# Mutating a nanobody against Immunity protein 53

The starting design is a 114-residue nanobody that meets Immunity protein 53 from Paenibacillus (possibly just one domain of it) with all three CDR loops and part of its framework.

Target: MYSYEEFIEDLNLGHEVEFDLNDFHFLISYNEDGWYCVKQNEEVQLRYNSVEQLISKSKIEGKTIKELWNHIIVTSIF

Starting nanobody: QVQLVESGGGLVQAEGSLRLSCLVSGDISSNYDEGWYRQAPGKQREFVARIDSSGSIDYADSVRGRFTISKDNSKKTLYLQMGSLQPEDTAVYYCRLVSRGYYWGQGTQVTVSS

A model of the two together, with the target as the first chain:
Amino acid sequence: MYSYEEFIEDLNLGHEVEFDLNDFHFLISYNEDGWYCVKQNEEVQLRYNSVEQLISKSKIEGKTIKELWNHIIVTSIF
Amino acid sequence: QVQLVESGGGLVQAEGSLRLSCLVSGDISSNYDEGWYRQAPGKQREFVARIDSSGSIDYADSVRGRFTISKDNSKKTLYLQMGSLQPEDTAVYYCRLVSRGYYWGQGTQVTVSS
């Protein structure tokens, strides 16, 4: 079973991750301006200087990825 | 609606070169990231190269110095110039756009023979 701790480790190694939450599709990625989590069909809202800041501050409908973990299905890791 | 179409793949001998193209169609924002990814048989898809709207470029260590990403905004086309190709570069190559969401192309096959 893929764990939240494995997910954090993969991001810290520089992997990008796609995941589903309910019927919605998301990508966690980065570029020179920082890390972001983007929902399919929506503009990137905020970029963060680190994985730590992304994970602690990025919210989906008021909740962090950690709070939502039991409802998240990771679909791809790059 | 955004669509990405890759082309330029094929069979090439080791140490050879290929240029891949990705034609972007549809409405995109001025702030975007474009990249190339690849998937070899039995392996996970992996990052190859990425360019953002400011022109910053990043490469996977395995291709640095051999591959060059570029874009032509007037043709709405992303390129990957691949040189010094080796059999381990054999994969389906995909382009990806992050702009009002994220989008993948269908892929183009690159096969490098020894």
């Amino acid at each position: 079973m893929y764990s939240y701790e494995e997910f954090i480790e993969d991001l810290n190694l520089g992997h990008e991750v796609e995941f589903d939450l309910n019927d919605f599709h998301f990508l966690i990625s980065y570029n020179e301006d920082g890390w972001y989590c983007v929902k399919q069909n929506e503009e990137v809202q905020l970029r963060y200087n680190s994985v730590e800041q992304l994970i602690s501050k990025s919210k989906i409908e008021g909740k962090t990825i950690k709070e939502l973990w039991n409802h998240i299905i990771v679909t791809s890791i790059f | 609606q955004v669509q990405l179409v890759e082309s330029g793949g094929g069979l090439v001998q080791a140490e050879g070169s290929l240029r891949l193209s990705c034609l972007v169609s549809g409405d995109i924002s001025s702030n975007y990231d474009e990249g190339w990814y690849r998937q070899a048989p039995g392996k996970q898809r992996e990052f190859v190269a990425r360019i953002d709207s400011s022109g910053s470029i990043d490469y996977a260590d395995s291709v640095r110095g051999r591959f060059t990403i570029s874009k032509d905004n007037s043709k709405k086309t992303l390129y990957l110039q691949m040189g010094s190709l080796q059999p381990e570069d054999t994969a389906v190559y995909y382009c990806r756009l992050v702009s009002r969401g994220y989008y993948w192309g269908q892929g183009t096959q690159v096969t490098v023979s020894s």

Numbering is sequential along each chain, and mutations always belong to the binder. Binder R50 and R96 form salt bridges with target E16, CDR2 lies beside target E32, and CDR3 reaches across the target's strands to its E42–E43 loop. Every structure and every verdict on binding here is computed, not measured.

## CDR3 and its CDR2 neighbours

Q: What does R100Q/Y102G do to the starting design?

A: It scores far below the start, and no reliable pose emerges. Binder R100 had a salt bridge with target E43, while Y102 lay against target E18, H25, F26, L27 and Q40. Losing that ring plausibly hurts, though the mutations are not separated.

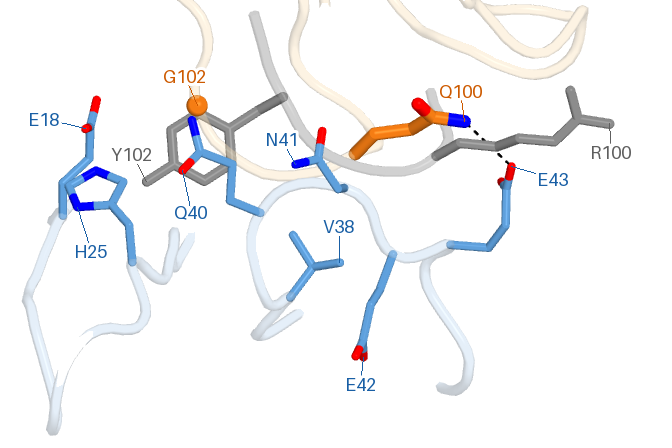
Y102G and R100Q near target H25, Q40 and E43, with old side chains gray, new ones orange and target residues blue. Each close-up shows one of several predicted models, with close polar atoms joined by dashes; the text counts only contacts that most of the models share.

Q: How does D52S/R100N fare?

A: It is predicted to bind much more tightly and becomes the running best. Binder D52 sat near the like charge of target E32; S52 hydrogen-bonds to that glutamate, as S54 now does in place of S56. N100 gives up the salt bridge to target E43. Relieved repulsion may explain the pair's gain.

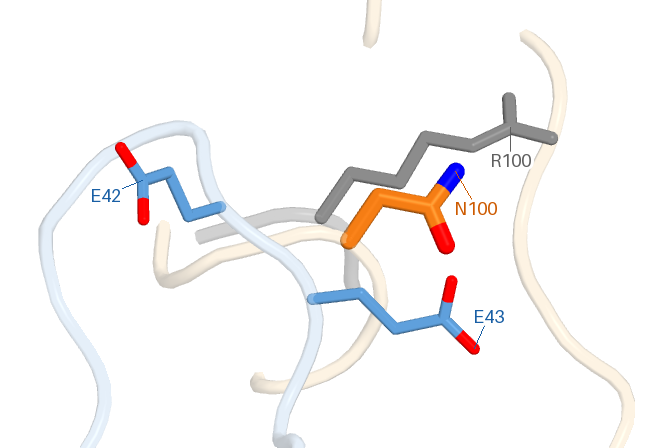
R100N beside target E42 and E43.

Q: What follows from V98P?

A: It is predicted to destabilize the complex severely, leaving the pose uncertain. Binder V98 rested on target Y36. Proline restricts the backbone and lacks an amide hydrogen, so it may distort CDR3.

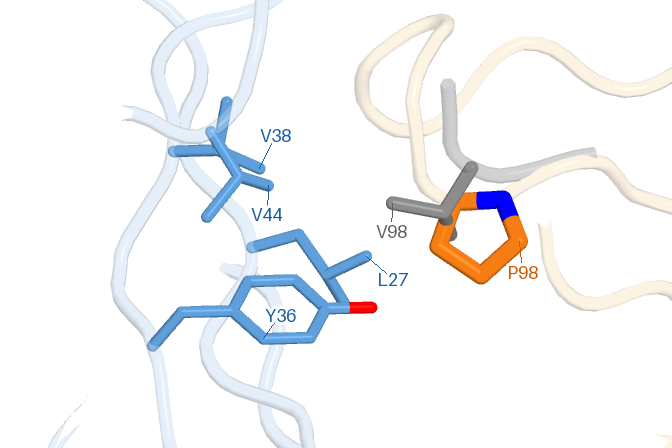
V98P with target L27, Y36, V38 and V44.

Q: How does S56N/Y102W compare?

A: It scores above the running best and replaces it. Binder N56 packs against target E32, which serine only grazed. W102 trades a hydrogen bond to the target's F26 backbone for bonds to E18 and Q40, and adds contact with V38. The larger ring may fill this site better, although either mutation could contribute.

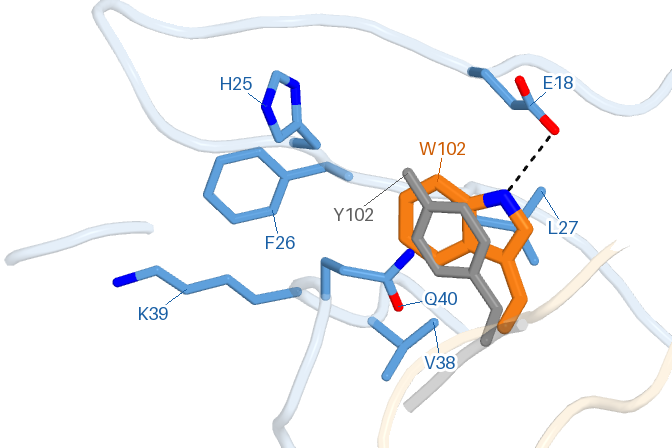
Y102W among target E18, H25, F26, L27, V38 and Q40.

Q: What about R50W/S99R?

A: The pair is predicted to impair binding greatly. Binder W50 loses arginine's salt bridge to target E16 and finds no stable partner, while R99 merely brushes target V44. The missing charge pair is a likely cost.

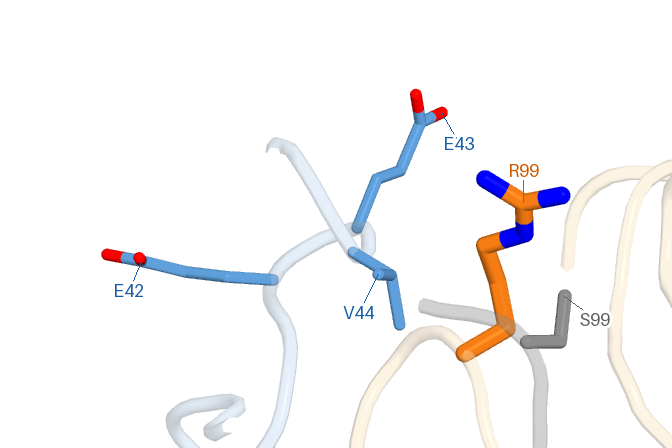
S99R near target E42, E43 and V44.

Q: What is the effect of D58I?

A: It is predicted to improve binding and is carried forward. Binder D58 had no lasting contact, whereas isoleucine packs on target Y30, and binder S52 regains a hydrogen bond to target E32 that had lapsed. A nonpolar side chain probably suits the aromatic ring better than a carboxylate.

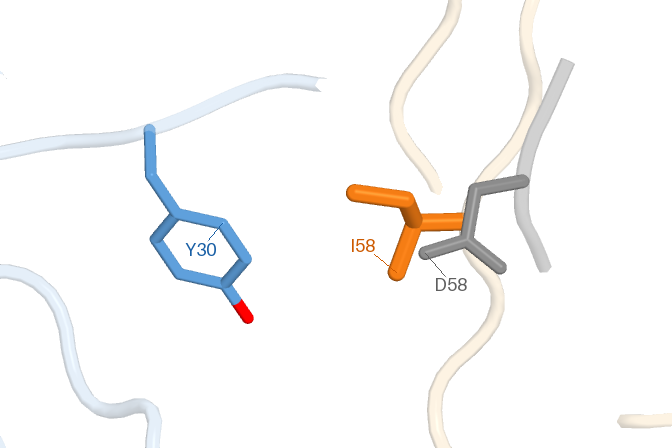
D58I beside target Y30.

Q: What happens with N56Y/W102R?

A: The design scores below the running best. Binder Y56 still touches target E32. R102 gains a salt bridge to target D20 but leaves E18, F26, L27 and V38, suggesting that a charge pair may not replace broad ring packing.

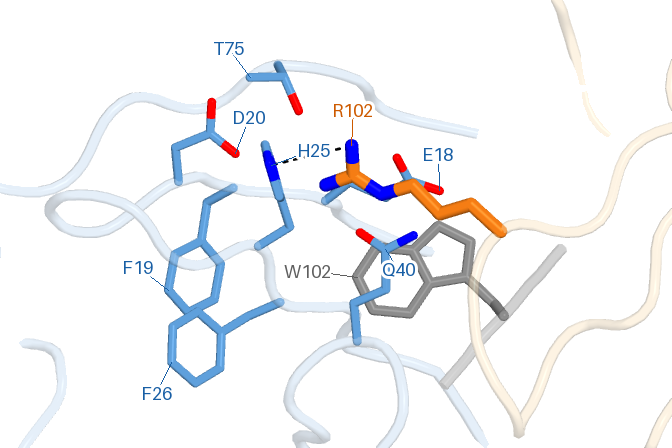
W102R with target E18, D20, H25, F26 and Q40.

## The acidic patches and the E42–E43 loop

Q: How does R96G fare?

A: Predicted binding is much weaker, with no dependable pose. Glycine removes binder R96's salt bridge to target E16 and adds backbone flexibility. As the only mutation, it shows that this position matters in the model.

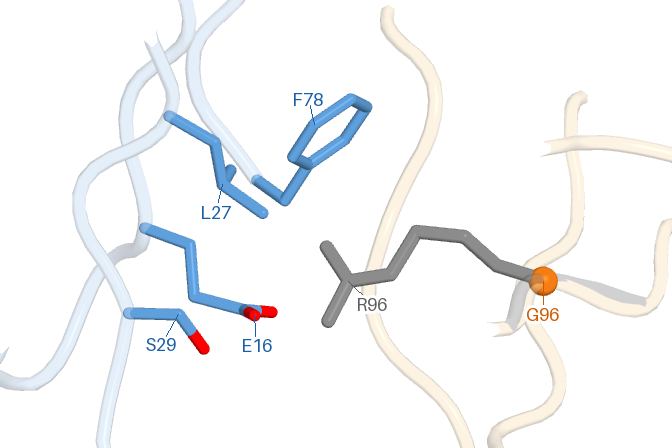
R96G, laid onto the earlier design's pose, near target E16, L27, S29 and F78.

Q: What does S52Y/Y103G do?

A: It scores far below the running best, and the pose shifts. Binder Y52 packs on target N31 and E32 without serine's hydrogen bond, and G103 loses a faint contact with target N41. Crowding at 52 or a loosened CDR3 could be responsible.

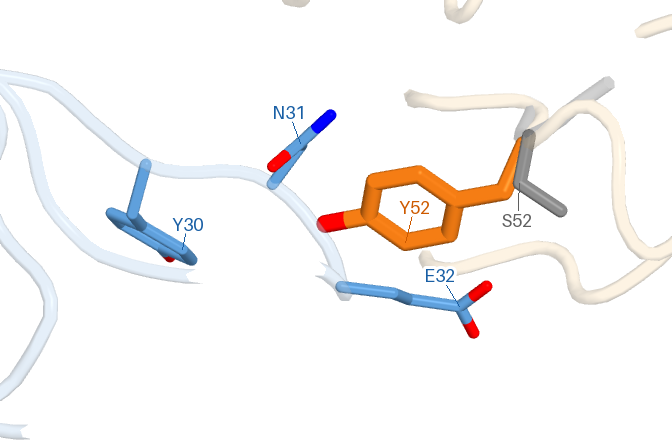
S52Y near target Y30, N31 and E32, with the old binder laid onto the new pose.

Q: And N56S/Y103S?

A: These are predicted to destabilize the complex greatly. Binder S56 still touches target E32, and Y103 had hardly reached target N41, so their direct contacts explain little. Elsewhere, binder R96 moves from target E16 to E18; perhaps Y103 helps hold CDR3 in place.

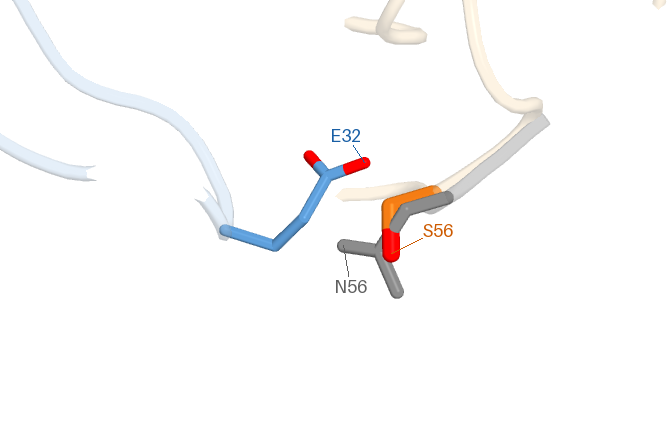
N56S beside target E32.

Q: What comes of S52R/N100D?

A: The design scores far lower and cannot be placed with confidence. Binder S52 had hydrogen-bonded to target E32, and N100 lay against target E43. Arginine may be too large despite its complementary charge, and aspartate may repel the acidic loop.

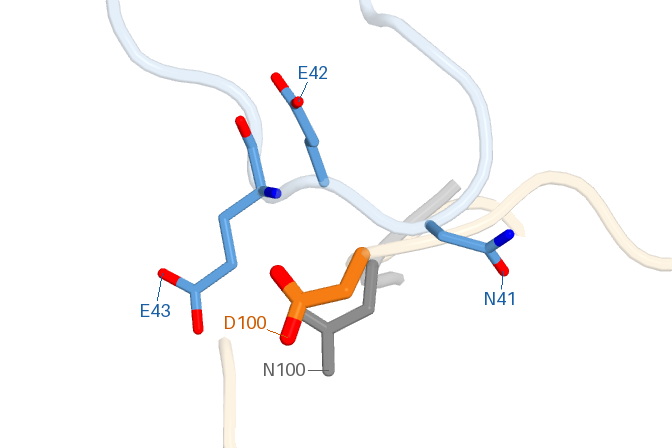
N100D, laid onto the earlier design's pose, near target N41, E42 and E43.

Q: How does N100Y compare?

A: It is predicted to bind more weakly. Tyrosine touches target E43 as asparagine did, but binder R96 swaps target E16 for E18, and binder D33 and V98 lose their contacts with target Y36. The ring may nudge the binder out of position.

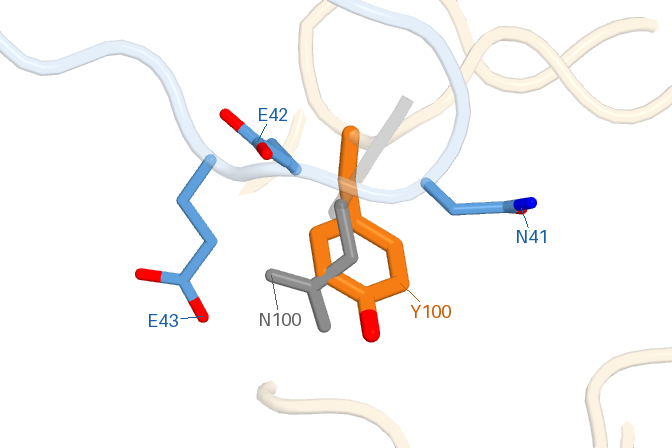
N100Y beside target N41, E42 and E43.

Q: What is the result of R96F/W102Y?

A: It scores far below the running best and adopts a different pose. Binder F96 cannot form the salt bridge to target E16, and Y102 keeps much of tryptophan's packing but loses target E18. Since tyrosine served at 102 in earlier designs, the lost arginine is the likelier cause.

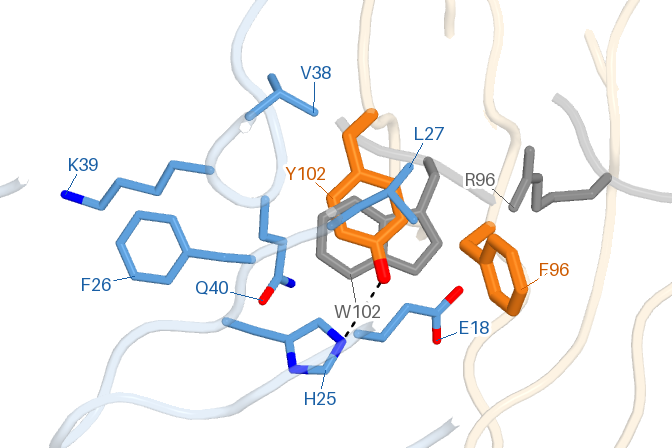
W102Y and R96F with target E18, H25, F26, L27, V38 and Q40.

Q: How does R50Y/G101A fare?

A: Modelled binding is greatly impaired, and the pose is unresolved. Binder R50 had engaged target E16 and the Y30 backbone, while G101 bonded backbone to backbone with target E42. Tyrosine lacks the charge, and even alanine's methyl group might disturb that close approach.

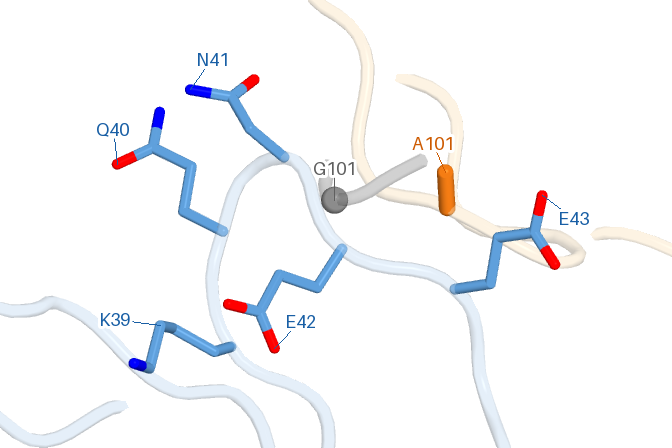
G101A near target Q40, N41, E42 and E43.

Q: What does R96L/G101Q do?

A: It is predicted to bind far more weakly. Binder L96 packs on target F78 instead of pairing with E16, and Q101 exchanges the backbone bond to target E42 for a hydrogen bond to N41. The new contacts apparently cannot repay those lost.

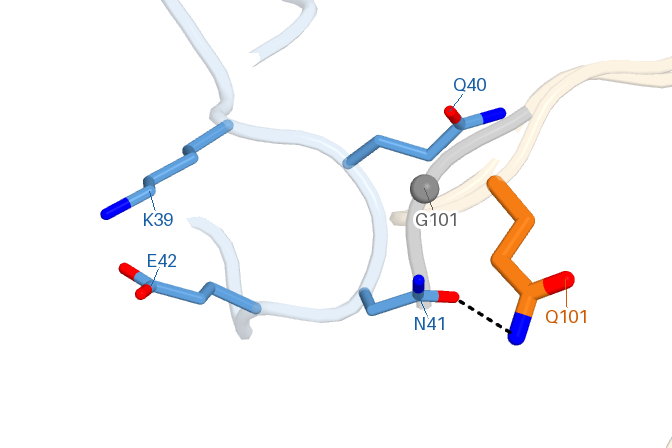
G101Q near target K39, Q40, N41 and E42.

## Around Y30, N31 and E32

Q: What happens with I58V/N100K?

A: It scores about level with the running best, which stays. The shorter binder V58 only grazes target Y30, and K100 touches target E43 without a salt bridge. Both mutations may be mild, or their effects may cancel.

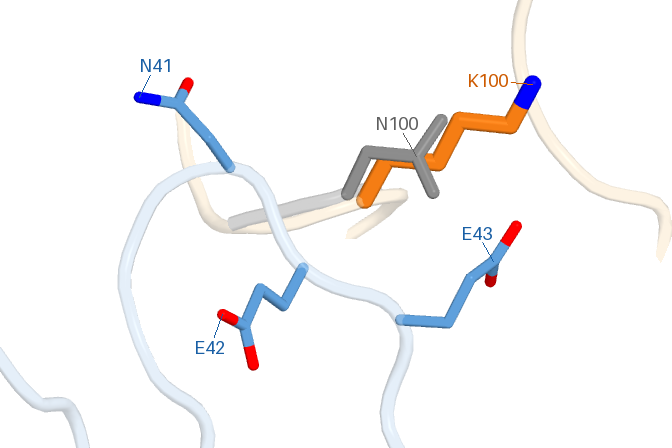
N100K beside target N41, E42 and E43.

Q: What about D33W/N56K?

A: The pair is predicted to destabilize the complex severely, yielding no trustworthy pose. Binder D33 had hydrogen-bonded to target N31 and Y36, and N56 rested on target E32. Tryptophan may be too bulky for aspartate's polar niche.

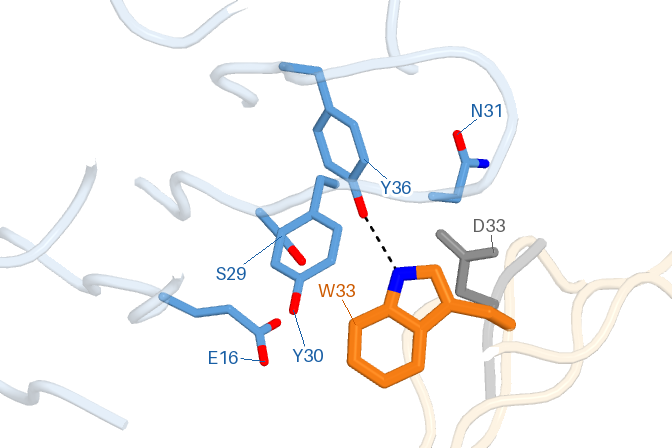
D33W among target E16, S29, Y30, N31 and Y36.

Q: How does R50I/S54N compare?

A: It scores far below the running best. Binder I50 loses target E16 and scarcely reaches Y30, while N54 gives up serine's hydrogen bond to target E32. Either lost link to a glutamate could matter.

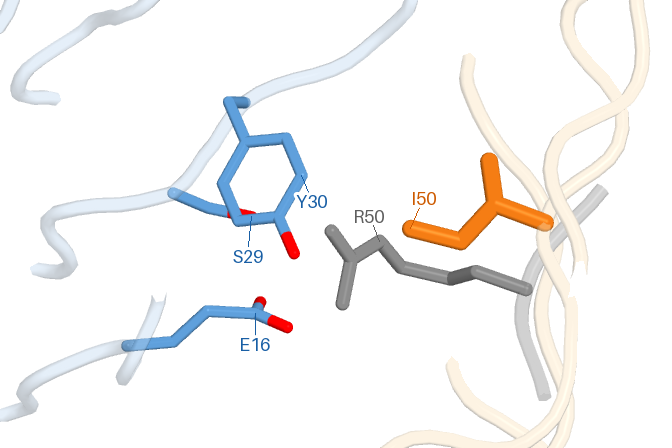
R50I near target E16, S29 and Y30.

Q: What follows from N56K/N100S?

A: Predicted binding is essentially unchanged, and the running best stays. Binder K56 packs on target E32, and S100 hydrogen-bonds to target E43. Lysine's acceptance here points to D33W as the main problem in D33W/N56K.

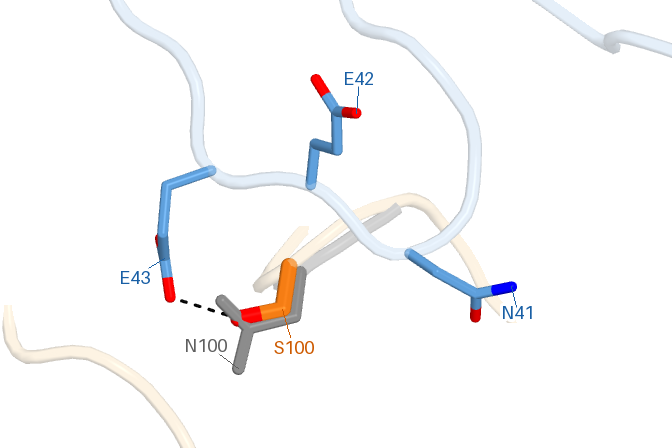
N100S beside target N41, E42 and E43.

## What the target wants

The best design overall carries D52S/S56N/D58I/R100N/Y102W. It scores far above the start, with a confidently predicted interface.

Final nanobody: QVQLVESGGGLVQAEGSLRLSCLVSGDISSNYDEGWYRQAPGKQREFVARISSSGNIIYADSVRGRFTISKDNSKKTLYLQMGSLQPEDTAVYYCRLVSNGWYWGQGTQVTVSS

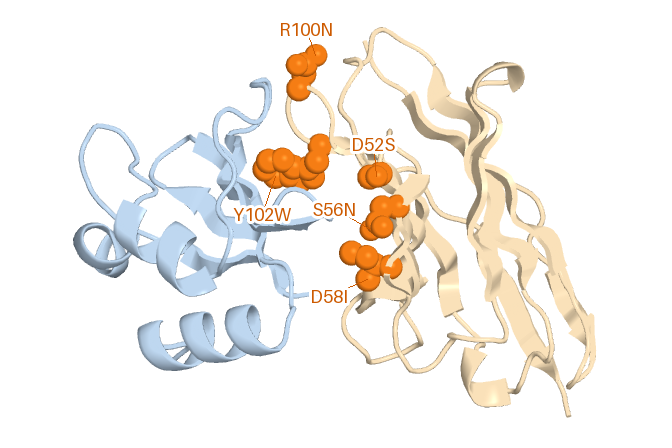
The final complex, with the target pale blue, the binder pale orange and side chains that differ from the start as orange spheres.

The predictions favor arginines at binder positions 50 and 96, facing target E16. Every design replacing either scores far lower, although only R96 is tested alone. They also favor a large aromatic at 102, with tryptophan covering target H25, F26, L27 and V38 and hydrogen-bonding to E18. Framework Y37, R45 and W104 complete the interface around target F78.

Near target E32, the preference appears to be for small, neutral hydrogen-bond donors at binder 52 and 54, and target Y30 suits a nonpolar side chain at 58. Binder D33, V98, G101 and Y103 seem best retained. Position 100 is more permissive, accepting asparagine and, in paired mutations, serine or lysine.

The modelled results argue against proline at 98 and tyrosine at 100. With less certainty, they also discourage bulk at 33 or 52 and acidic side chains facing this target's glutamates.